Antibody Fv variants against the Eubacterium head-tail adaptor protein

The target was the head-tail adaptor protein from Eubacterium: MPISKRPQNEALFNDGVLTVCAVVKNRITRTKVDRLRYGEKTVGFNRFFGAKAADINVDSVLRLPRHPELSQDDILIMDGVQYRIVLLQRKDTAPLSYDATIERQIPPKVDEREELL

The starting Fv, with heavy (HC) and light (LC) chains each numbered sequentially, was: VH: QVQLVESGGGVVRPGRSLRLSCAASGFTSSRHSMNWVRQAPGKGLEWVAYIDSYGYLKYYRDSVKGRFTISRDDSKNTLYLQMNSLRTEDTAVYYCARRISPGGITGWDYRALVVWGLGTTVTVSS VL: DIVMTQSPLSLSVTPGEPASISCRSSQSLQYYNGKNALDWYLQKPGHSPQLLIYLASNRASGVPDRFSGSGSGTEYTLKISRVEAEDVGVYYCMQDLLYPITFGQGTKLEIK

Co-folded model of the target and the binder:
Amino acid sequence: MPISKRPQNEALFNDGVLTVCAVVKNRITRTKVDRLRYGEKTVGFNRFFGAKAADINVDSVLRLPRHPELSQDDILIMDGVQYRIVLLQRKDTAPLSYDATIERQIPPKVDEREELL
Amino acid sequence: QVQLVESGGGVVRPGRSLRLSCAASGFTSSRHSMNWVRQAPGKGLEWVAYIDSYGYLKYYRDSVKGRFTISRDDSKNTLYLQMNSLRTEDTAVYYCARRISPGGITGWDYRALVVWGLGTTVTVSS
Amino acid sequence: DIVMTQSPLSLSVTPGEPASISCRSSQSLQYYNGKNALDWYLQKPGHSPQLLIYLASNRASGVPDRFSGSGSGTEYTLKISRVEAEDVGVYYCMQDLLYPITFGQGTKLEIK
């Protein structure tokens, strides 16, 4: 008889990837983490973010791994859309996580990143 | 013109270890996330491991977890794959690959496996 | 793990004729923002893989416009409008949504 146990404090990061970028003097200057996995912390998965709702400011809570380089001043980028972190809350999950409250960055910050081809 | 060159492959018996290196040249000091991808003889591509630009986040395919360790030494512009407890199913050509924007500056929000090394061959046989 | 299934596994094409390769995933590759985490690679004989298409439909820098990608969710297609001799090799789809990252089995394209 299989018994499946999932602790209440487990964190899953299976909803996609985002880019974490450093900001200096109100400009994006470098990529900190290029594919940080995240979980969507919305009940029921009934809402969409993204291009189809481009004119709507949508607050969301993402669950992020507790990456030591992640800072509340960073810009998160999901498919070309910049998001600022409104609140970054530590959570004592397994593995350790943050809950990040985000909103679309309007106007977008100037992106000065350099990349070798 | 970035070049990636793998080395450290060879023929070894099961249970032994090898360390692969991936040397980068012809670039600035910018840090990039790196991956190992392998290809068994006559077979398709198989992702092995990922390391972020700071060397903190590391992801592995399940079949190598606990046996393989990805690492980097940015002072030498070198990526490593330490392979312990090798098995015959680890026999493959091993490529390193860098994630960068696939469409120049306009593609900054997505990074794909754009720059690939030449590959190094690992053969594990009795 | 997300299983990626390609068809056909082999193609033989007369130069100048079109080619079409399908890729199916065991679950949706769509991000919450509508983009599809599906990339296409070509491995020419004796060479390392090279990126052709990213996010299902975008050509990578330097890729000829005879290559096009389409699809969403669990179904994706790579098309070559007119096959040339330099297009010979093995084509792979790859999902980049979830770890472990996984590839299709490959489709070998040959000139008739």

All structures and effects on binding described here were predicted by computer, and none was measured.

Round 1 combined HC Y110→W with LC D96→Q. The tyrosine had no stable contact, while the aspartate formed a salt bridge and a backbone hydrogen bond with target R35. The variant was expected to be a weaker binder than the start. It could not be placed reliably on the target; losing the charge opposite R35 was a plausible cause, though the tryptophan may have contributed.

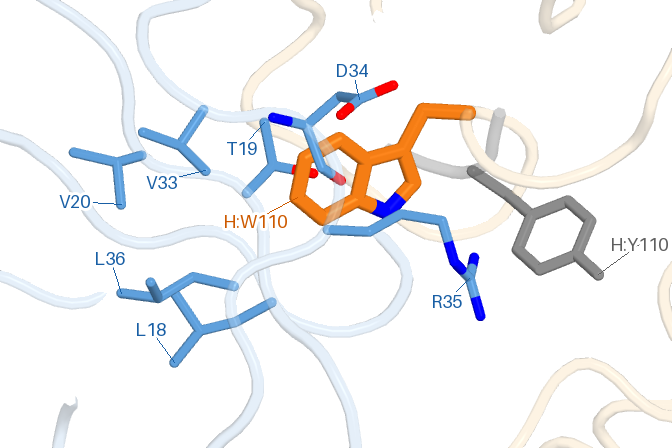
HC Y110→W overlaid on the earlier pose near target T19, D34 and R35, with the old side chain gray, the new one orange and target residues blue. Here and below, any dashes link polar atoms that lie close in one sampled model; the text counts only contacts that most of the models share.

Round 2 tried HC Y54→W alone. This CDR-H2 tyrosine hydrogen-bonded to target R30 and lay against K32 and E69. The swap was computed to be unfavorable. No dependable pose emerged, perhaps because the larger ring, which lacks a hydroxyl, fitted poorly in these surroundings.

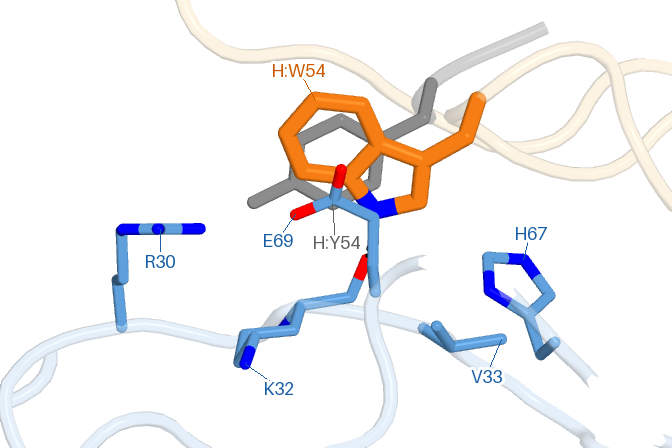
HC Y54→W beside target R30, K32, H67 and E69.

In round 3, LC Y32→R replaced a CDR-L1 tyrosine that only grazed target D15, Y38 and E40. Expected to be a stronger binder, this design became the incumbent, the best so far and the base for further swaps. The arginine made salt bridges with target E40 and D79, and also engaged D79 through packing and a backbone hydrogen bond. A long, positive side chain apparently suited this acidic patch better than a neutral ring.

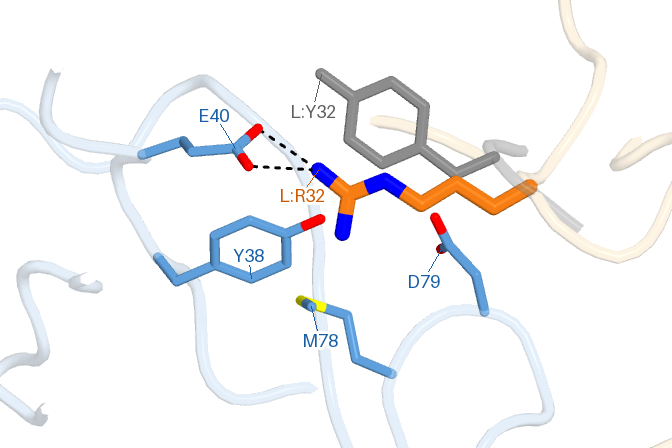
LC Y32→R with target Y38, E40 and D79, the old binder overlaid on the new pose.

Round 4 paired HC Y54→E with HC Y59→G. The first tyrosine hydrogen-bonded to target R30 and touched K32, H67 and E69; the second rested on target R37 and bonded to its backbone. Together the swaps were computed to be strongly unfavorable, and the binding mode was uncertain. Removing both rings probably cost packing surface, and the glutamate may have been repelled by target E69.

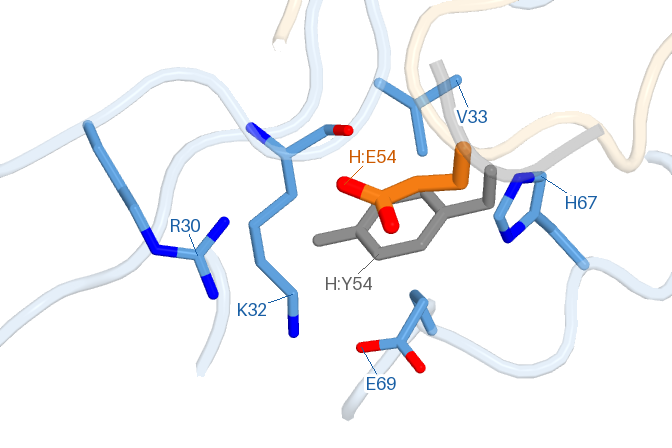
HC Y54→E overlaid on the earlier pose, among target R30, K32, H67 and E69.

Round 5 made HC R99→Y and LC Y99→W. The arginine lay against target R35 despite their shared charge, and the tyrosine contacted target V17 and R37. A weaker binder was expected. The new rings still touched R35 and R37, respectively, but the pose moved, the V17 contact disappeared and LC D96 lost its backbone hydrogen bond to R35. These losses may have outweighed any relief from charge repulsion.

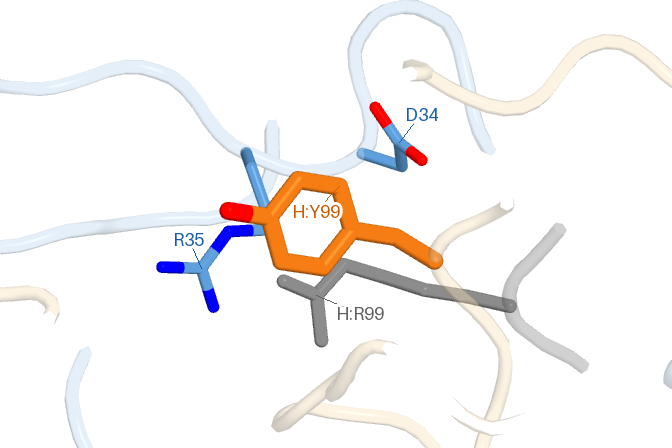
HC R99→Y next to target D34 and R35.

HC S33→Y and HC R98→W followed in round 6, at positions that lightly touched target D34 and L117, respectively. The result was expected to be a much weaker binder. With no trustworthy structure to inspect, one possible explanation was that the site lacked room for one or both rings.

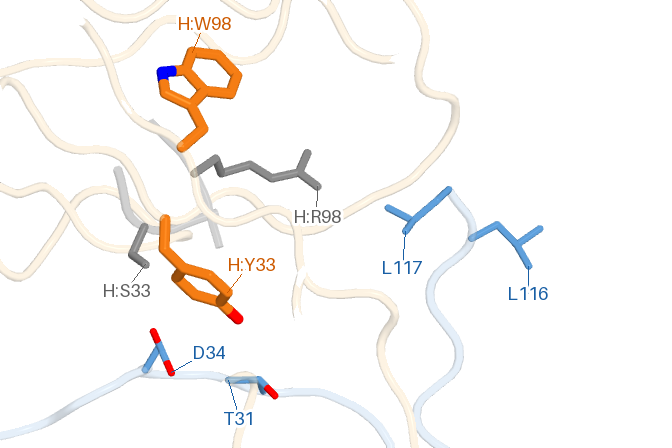
HC S33→Y and HC R98→W with target T31, D34, L116 and L117.

Round 7 changed two serines through HC S53→Y and HC S101→R. The first, in CDR-H2, hydrogen-bonded to the backbone of target K32, and the second, in CDR-H3, brushed target E115. This pair was computed to be highly unfavorable. The new contacts could not be established, but a serine close to the target's main chain may have left little space for anything bulky.

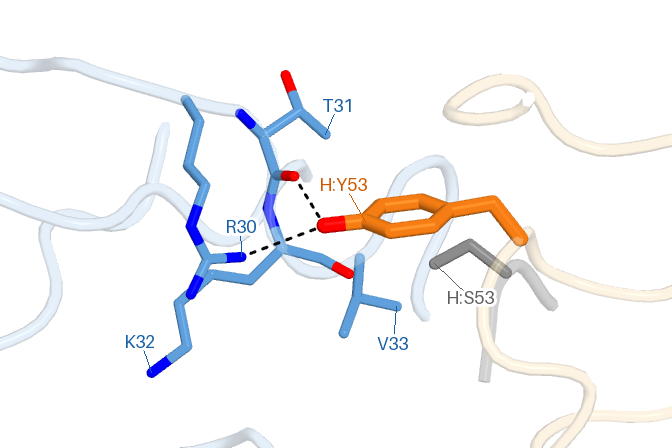
HC S53→Y alongside target R30, T31, K32 and V33.

Round 8 put HC I100→F together with LC D96→Q. The isoleucine sat against target E115 and L117 at the C-terminus, and the aspartate held target R35. The design was expected to bind far more weakly than the incumbent and had no reliable pose. As in round 1, neutralizing the aspartate was a suspect, although its effect could not be separated from that of the accompanying swap.

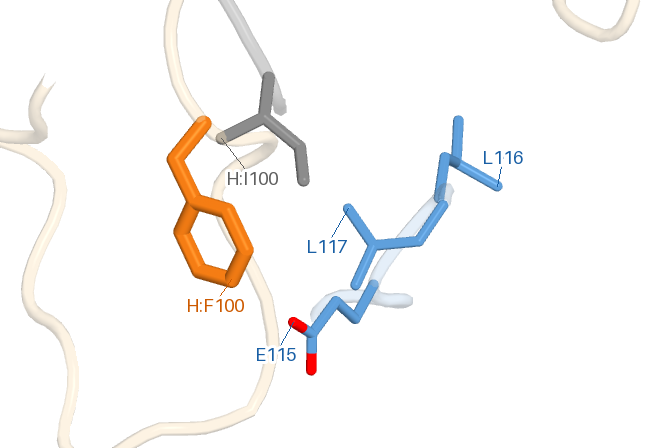
HC I100→F by target E115, L116 and L117.

In round 9, CDR-H3 received HC P102→W and HC W108→G. The proline had no lasting contact, whereas the tryptophan leaned on target D79. The combination was computed to be unfavorable. In an altered pose, HC W102 only skimmed target R113 and E115, and HC G108 skimmed target D111 and R113. HC R111 gained a salt bridge with target D34, which apparently did not offset the lost packing or a more flexible loop.

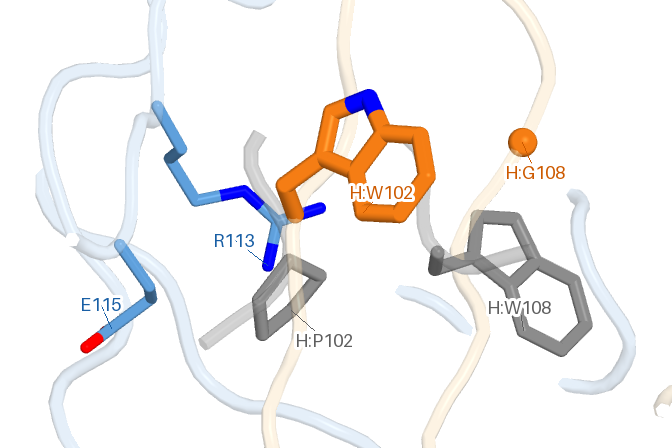
HC W108→G and HC P102→W near target R113 and E115, the old binder overlaid on the new pose.

Round 10 introduced HC Y50→W and HC Y54→W in CDR-H2. HC Y50 hydrogen-bonded to the backbone of target D34, while HC Y54 bonded to target R30 and touched K32, H67 and E69. The pair was computed to be favorable and was carried forward.

HC W50 now packed against target R35, and HC W54 hydrogen-bonded to the backbone of target K32 while covering H67 and E69. Elsewhere, HC D109 gained a hydrogen bond to target T19. An indole offers a broad face to an arginine, which may have helped at R35. Because HC Y54→W alone had been unfavorable in round 2, its effect may have depended on HC W50 or LC R32, or its cost was simply outweighed.

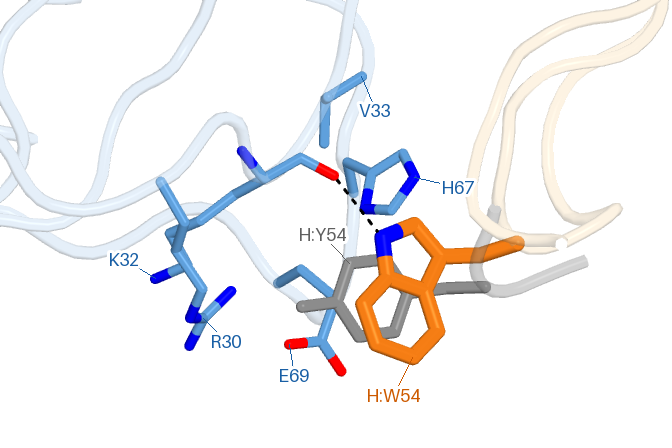
HC Y54→W among target R30, K32, H67 and E69.

Round 11 tested LC Y31→W, where the tyrosine rested on target D79, with LC D96→E, where the aspartate paired with target R35. A much weaker binder was expected. The tryptophan kept the D79 contact, but the glutamate scarcely met R35, losing both the salt bridge and the backbone hydrogen bond. HC T28 also lost its bond to the backbone of target L117. Since charge was preserved, the R35 interaction seemed to depend on side-chain length too.

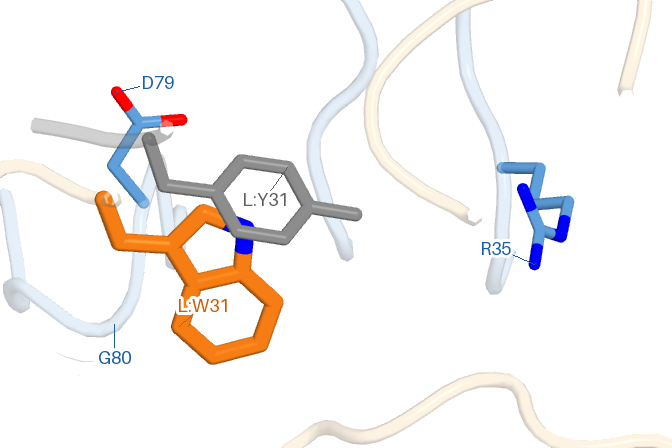
LC Y31→W with target R35, D79 and G80.

Round 12 joined HC R111→Q to LC Y99→E. The arginine formed a salt bridge with target E115 but sat near the positive R113, and the tyrosine lay on target V17 and R37. This variant was expected to be a stronger binder and took over as incumbent.

LC E99 kept the packing and added a salt bridge with target R35, while HC Q111 only brushed target T19 and D34. HC S101 gained a main-chain hydrogen bond with target L116, although the hydrogen bonds from HC T28 to target L117 and from LC D96 to R35 were lost. Better charge matching around the target's arginines was the likely benefit.

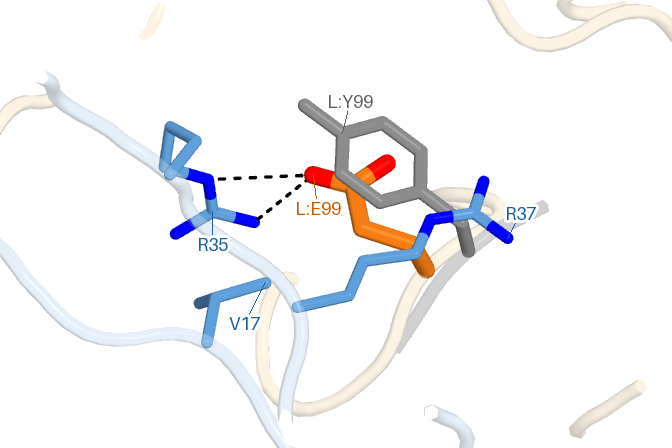
LC Y99→E facing target V17, R35 and R37.

Round 13 applied the reversion LC R32→Y. By then the arginine hydrogen-bonded to target Y38 as well as bridging E40 and D79. The swap was computed to be strongly unfavorable. The tyrosine settled against target D15 and E40, with a main-chain bond to D15, and the Fv shifted. Despite new contacts with target G16 and R37, HC W50 left target R35, HC Y59 left R37 and HC R98 lost its bond to L117. This suggested that LC R32 helped position the whole Fv.

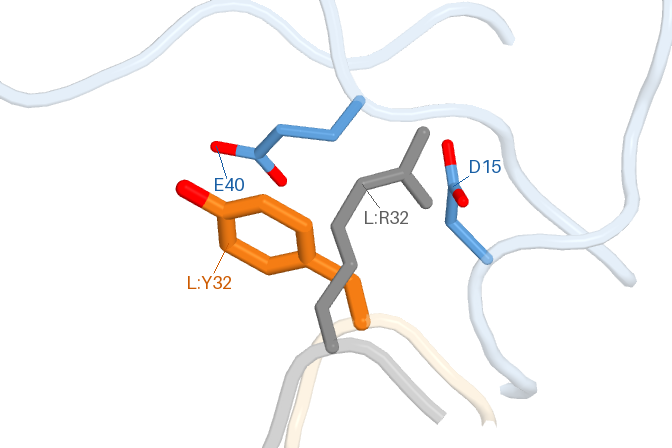
LC R32→Y near target D15 and E40, the old binder overlaid on the new pose.

In round 14, HC R99→H replaced the arginine lying against target R35, and LC R32→D replaced the one bridging target E40 and D79. The design was expected to be a far weaker binder. The histidine stayed on R35, while the aspartate made a main-chain bond to target D15 but faced the negative charges of D15 and E40. The pose changed, and HC W50 and HC Y59 again lost their packing. Charge reversal at the acidic patch probably did much of the damage.

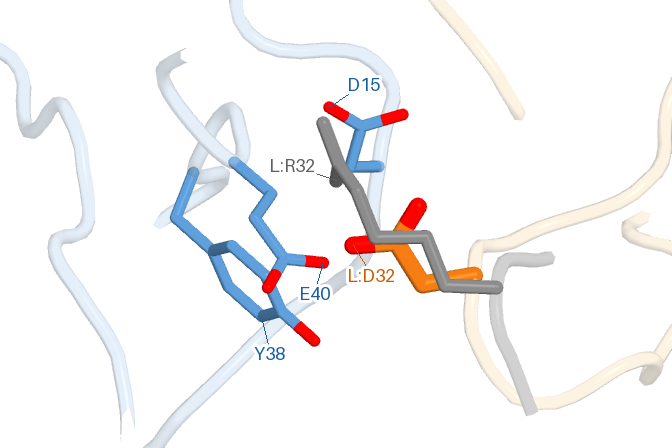
LC R32→D with target D15, Y38 and E40, the old binder overlaid on the new pose.

Round 15 coupled HC V114→F, at a valine in faint contact with target L117, to LC R32→F, at the arginine holding target Y38, E40 and D79. These swaps were computed to be very unfavorable. HC F114 found no consistent partner, and LC F32 lay against target D15, E40 and R47. The displaced Fv gained some packing elsewhere but lost contacts with target R37, L116 and L117. As with tyrosine, a ring seemed unable to substitute for the salt bridges.

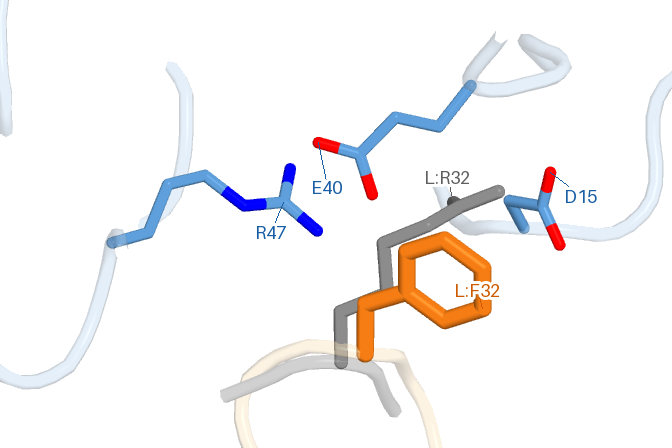
LC R32→F beside target D15, E40 and R47, the old binder overlaid on the new pose.

Round 16 brought HC D52→E and HC G103→S. The aspartate hydrogen-bonded to target H67, and the glycine just reached target E115. The expected result was a much weaker binder. The glutamate kept the H67 bond and the serine had no stable contact, but the pose moved. HC W108 and LC N33 gained packing, while HC R98 and HC S101 lost their hydrogen bonds to target L117 and L116, respectively. The local contacts did not explain so large an effect.

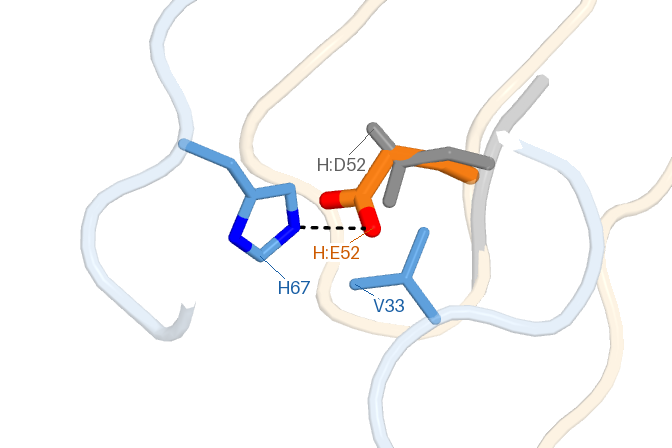
HC D52→E next to target V33 and H67.

Round 17 made the single reversion LC E99→Y, replacing the glutamate that touched target V17 and R37 and formed a salt bridge with R35. It was computed to be unfavorable. The tyrosine retained the packing but not the bridge, which suggested that the glutamate's charge had contributed in round 12, whatever HC Q111 added.

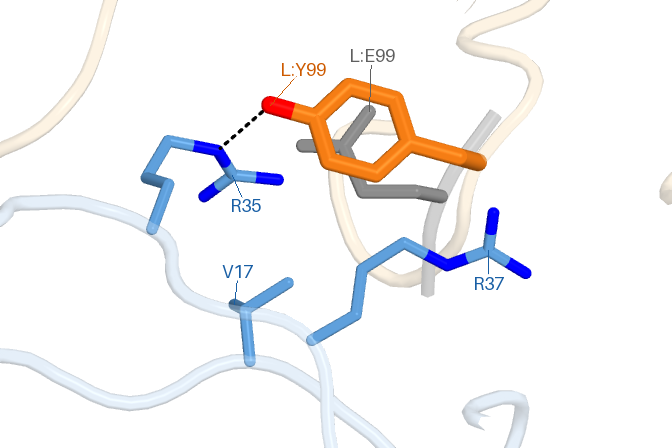
LC E99→Y with target V17, R35 and R37.

The best design overall was the incumbent from round 12, carrying HC Y50→W, HC Y54→W, HC R111→Q, LC Y32→R and LC Y99→E. Its interface was modelled with confidence, and it was expected to be a much stronger binder than the start.

Its sequence was: VH: QVQLVESGGGVVRPGRSLRLSCAASGFTSSRHSMNWVRQAPGKGLEWVAWIDSWGYLKYYRDSVKGRFTISRDDSKNTLYLQMNSLRTEDTAVYYCARRISPGGITGWDYQALVVWGLGTTVTVSS VL: DIVMTQSPLSLSVTPGEPASISCRSSQSLQYRNGKNALDWYLQKPGHSPQLLIYLASNRASGVPDRFSGSGSGTEYTLKISRVEAEDVGVYYCMQDLLEPITFGQGTKLEIK

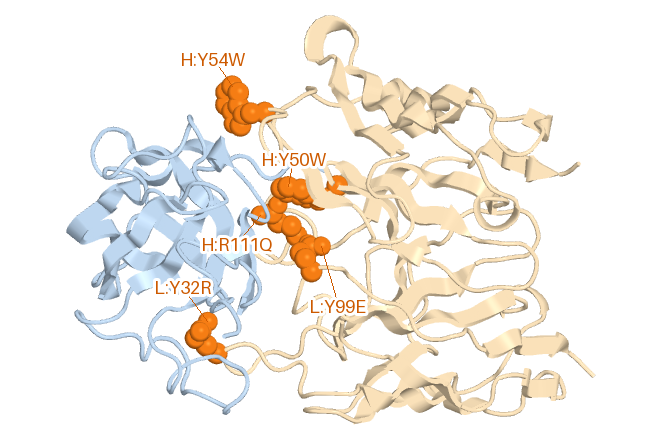
The whole final complex, with the target pale blue, the binder pale orange and the side chains that differ from the start as orange spheres.

Against this target, the predictions favored matching two oppositely charged patches. Target E40 and D79 were best met by arginine at LC 32, where variants with tyrosine, phenylalanine or aspartate all fell behind. Target R35 was best met by aspartate at LC 96 and glutamate at LC 99.

The favored design also supplied aromatic surface, with HC W50 on target R35, HC W54 and HC Y56 around target H67, and HC Y59 on target R37; the two tryptophans were supported only as a pair. Short polar side chains at HC S33, HC D52 and HC S53 bonded to target D34, H67 and K32, respectively. HC R98, HC I100 and HC S101 held the target's C-terminal L116 and L117, and HC D109 engaged target T19 and R113.

The predictions disfavored variants that replaced contacting serines with bulky residues, cut aromatic contacts down to glycine, neutralized LC D96, or lengthened LC D96 or HC D52, although each of these warnings came from paired swaps. They also favored preserving the pose, since variants that shifted it were expected to bind more weakly even when they gained new contacts.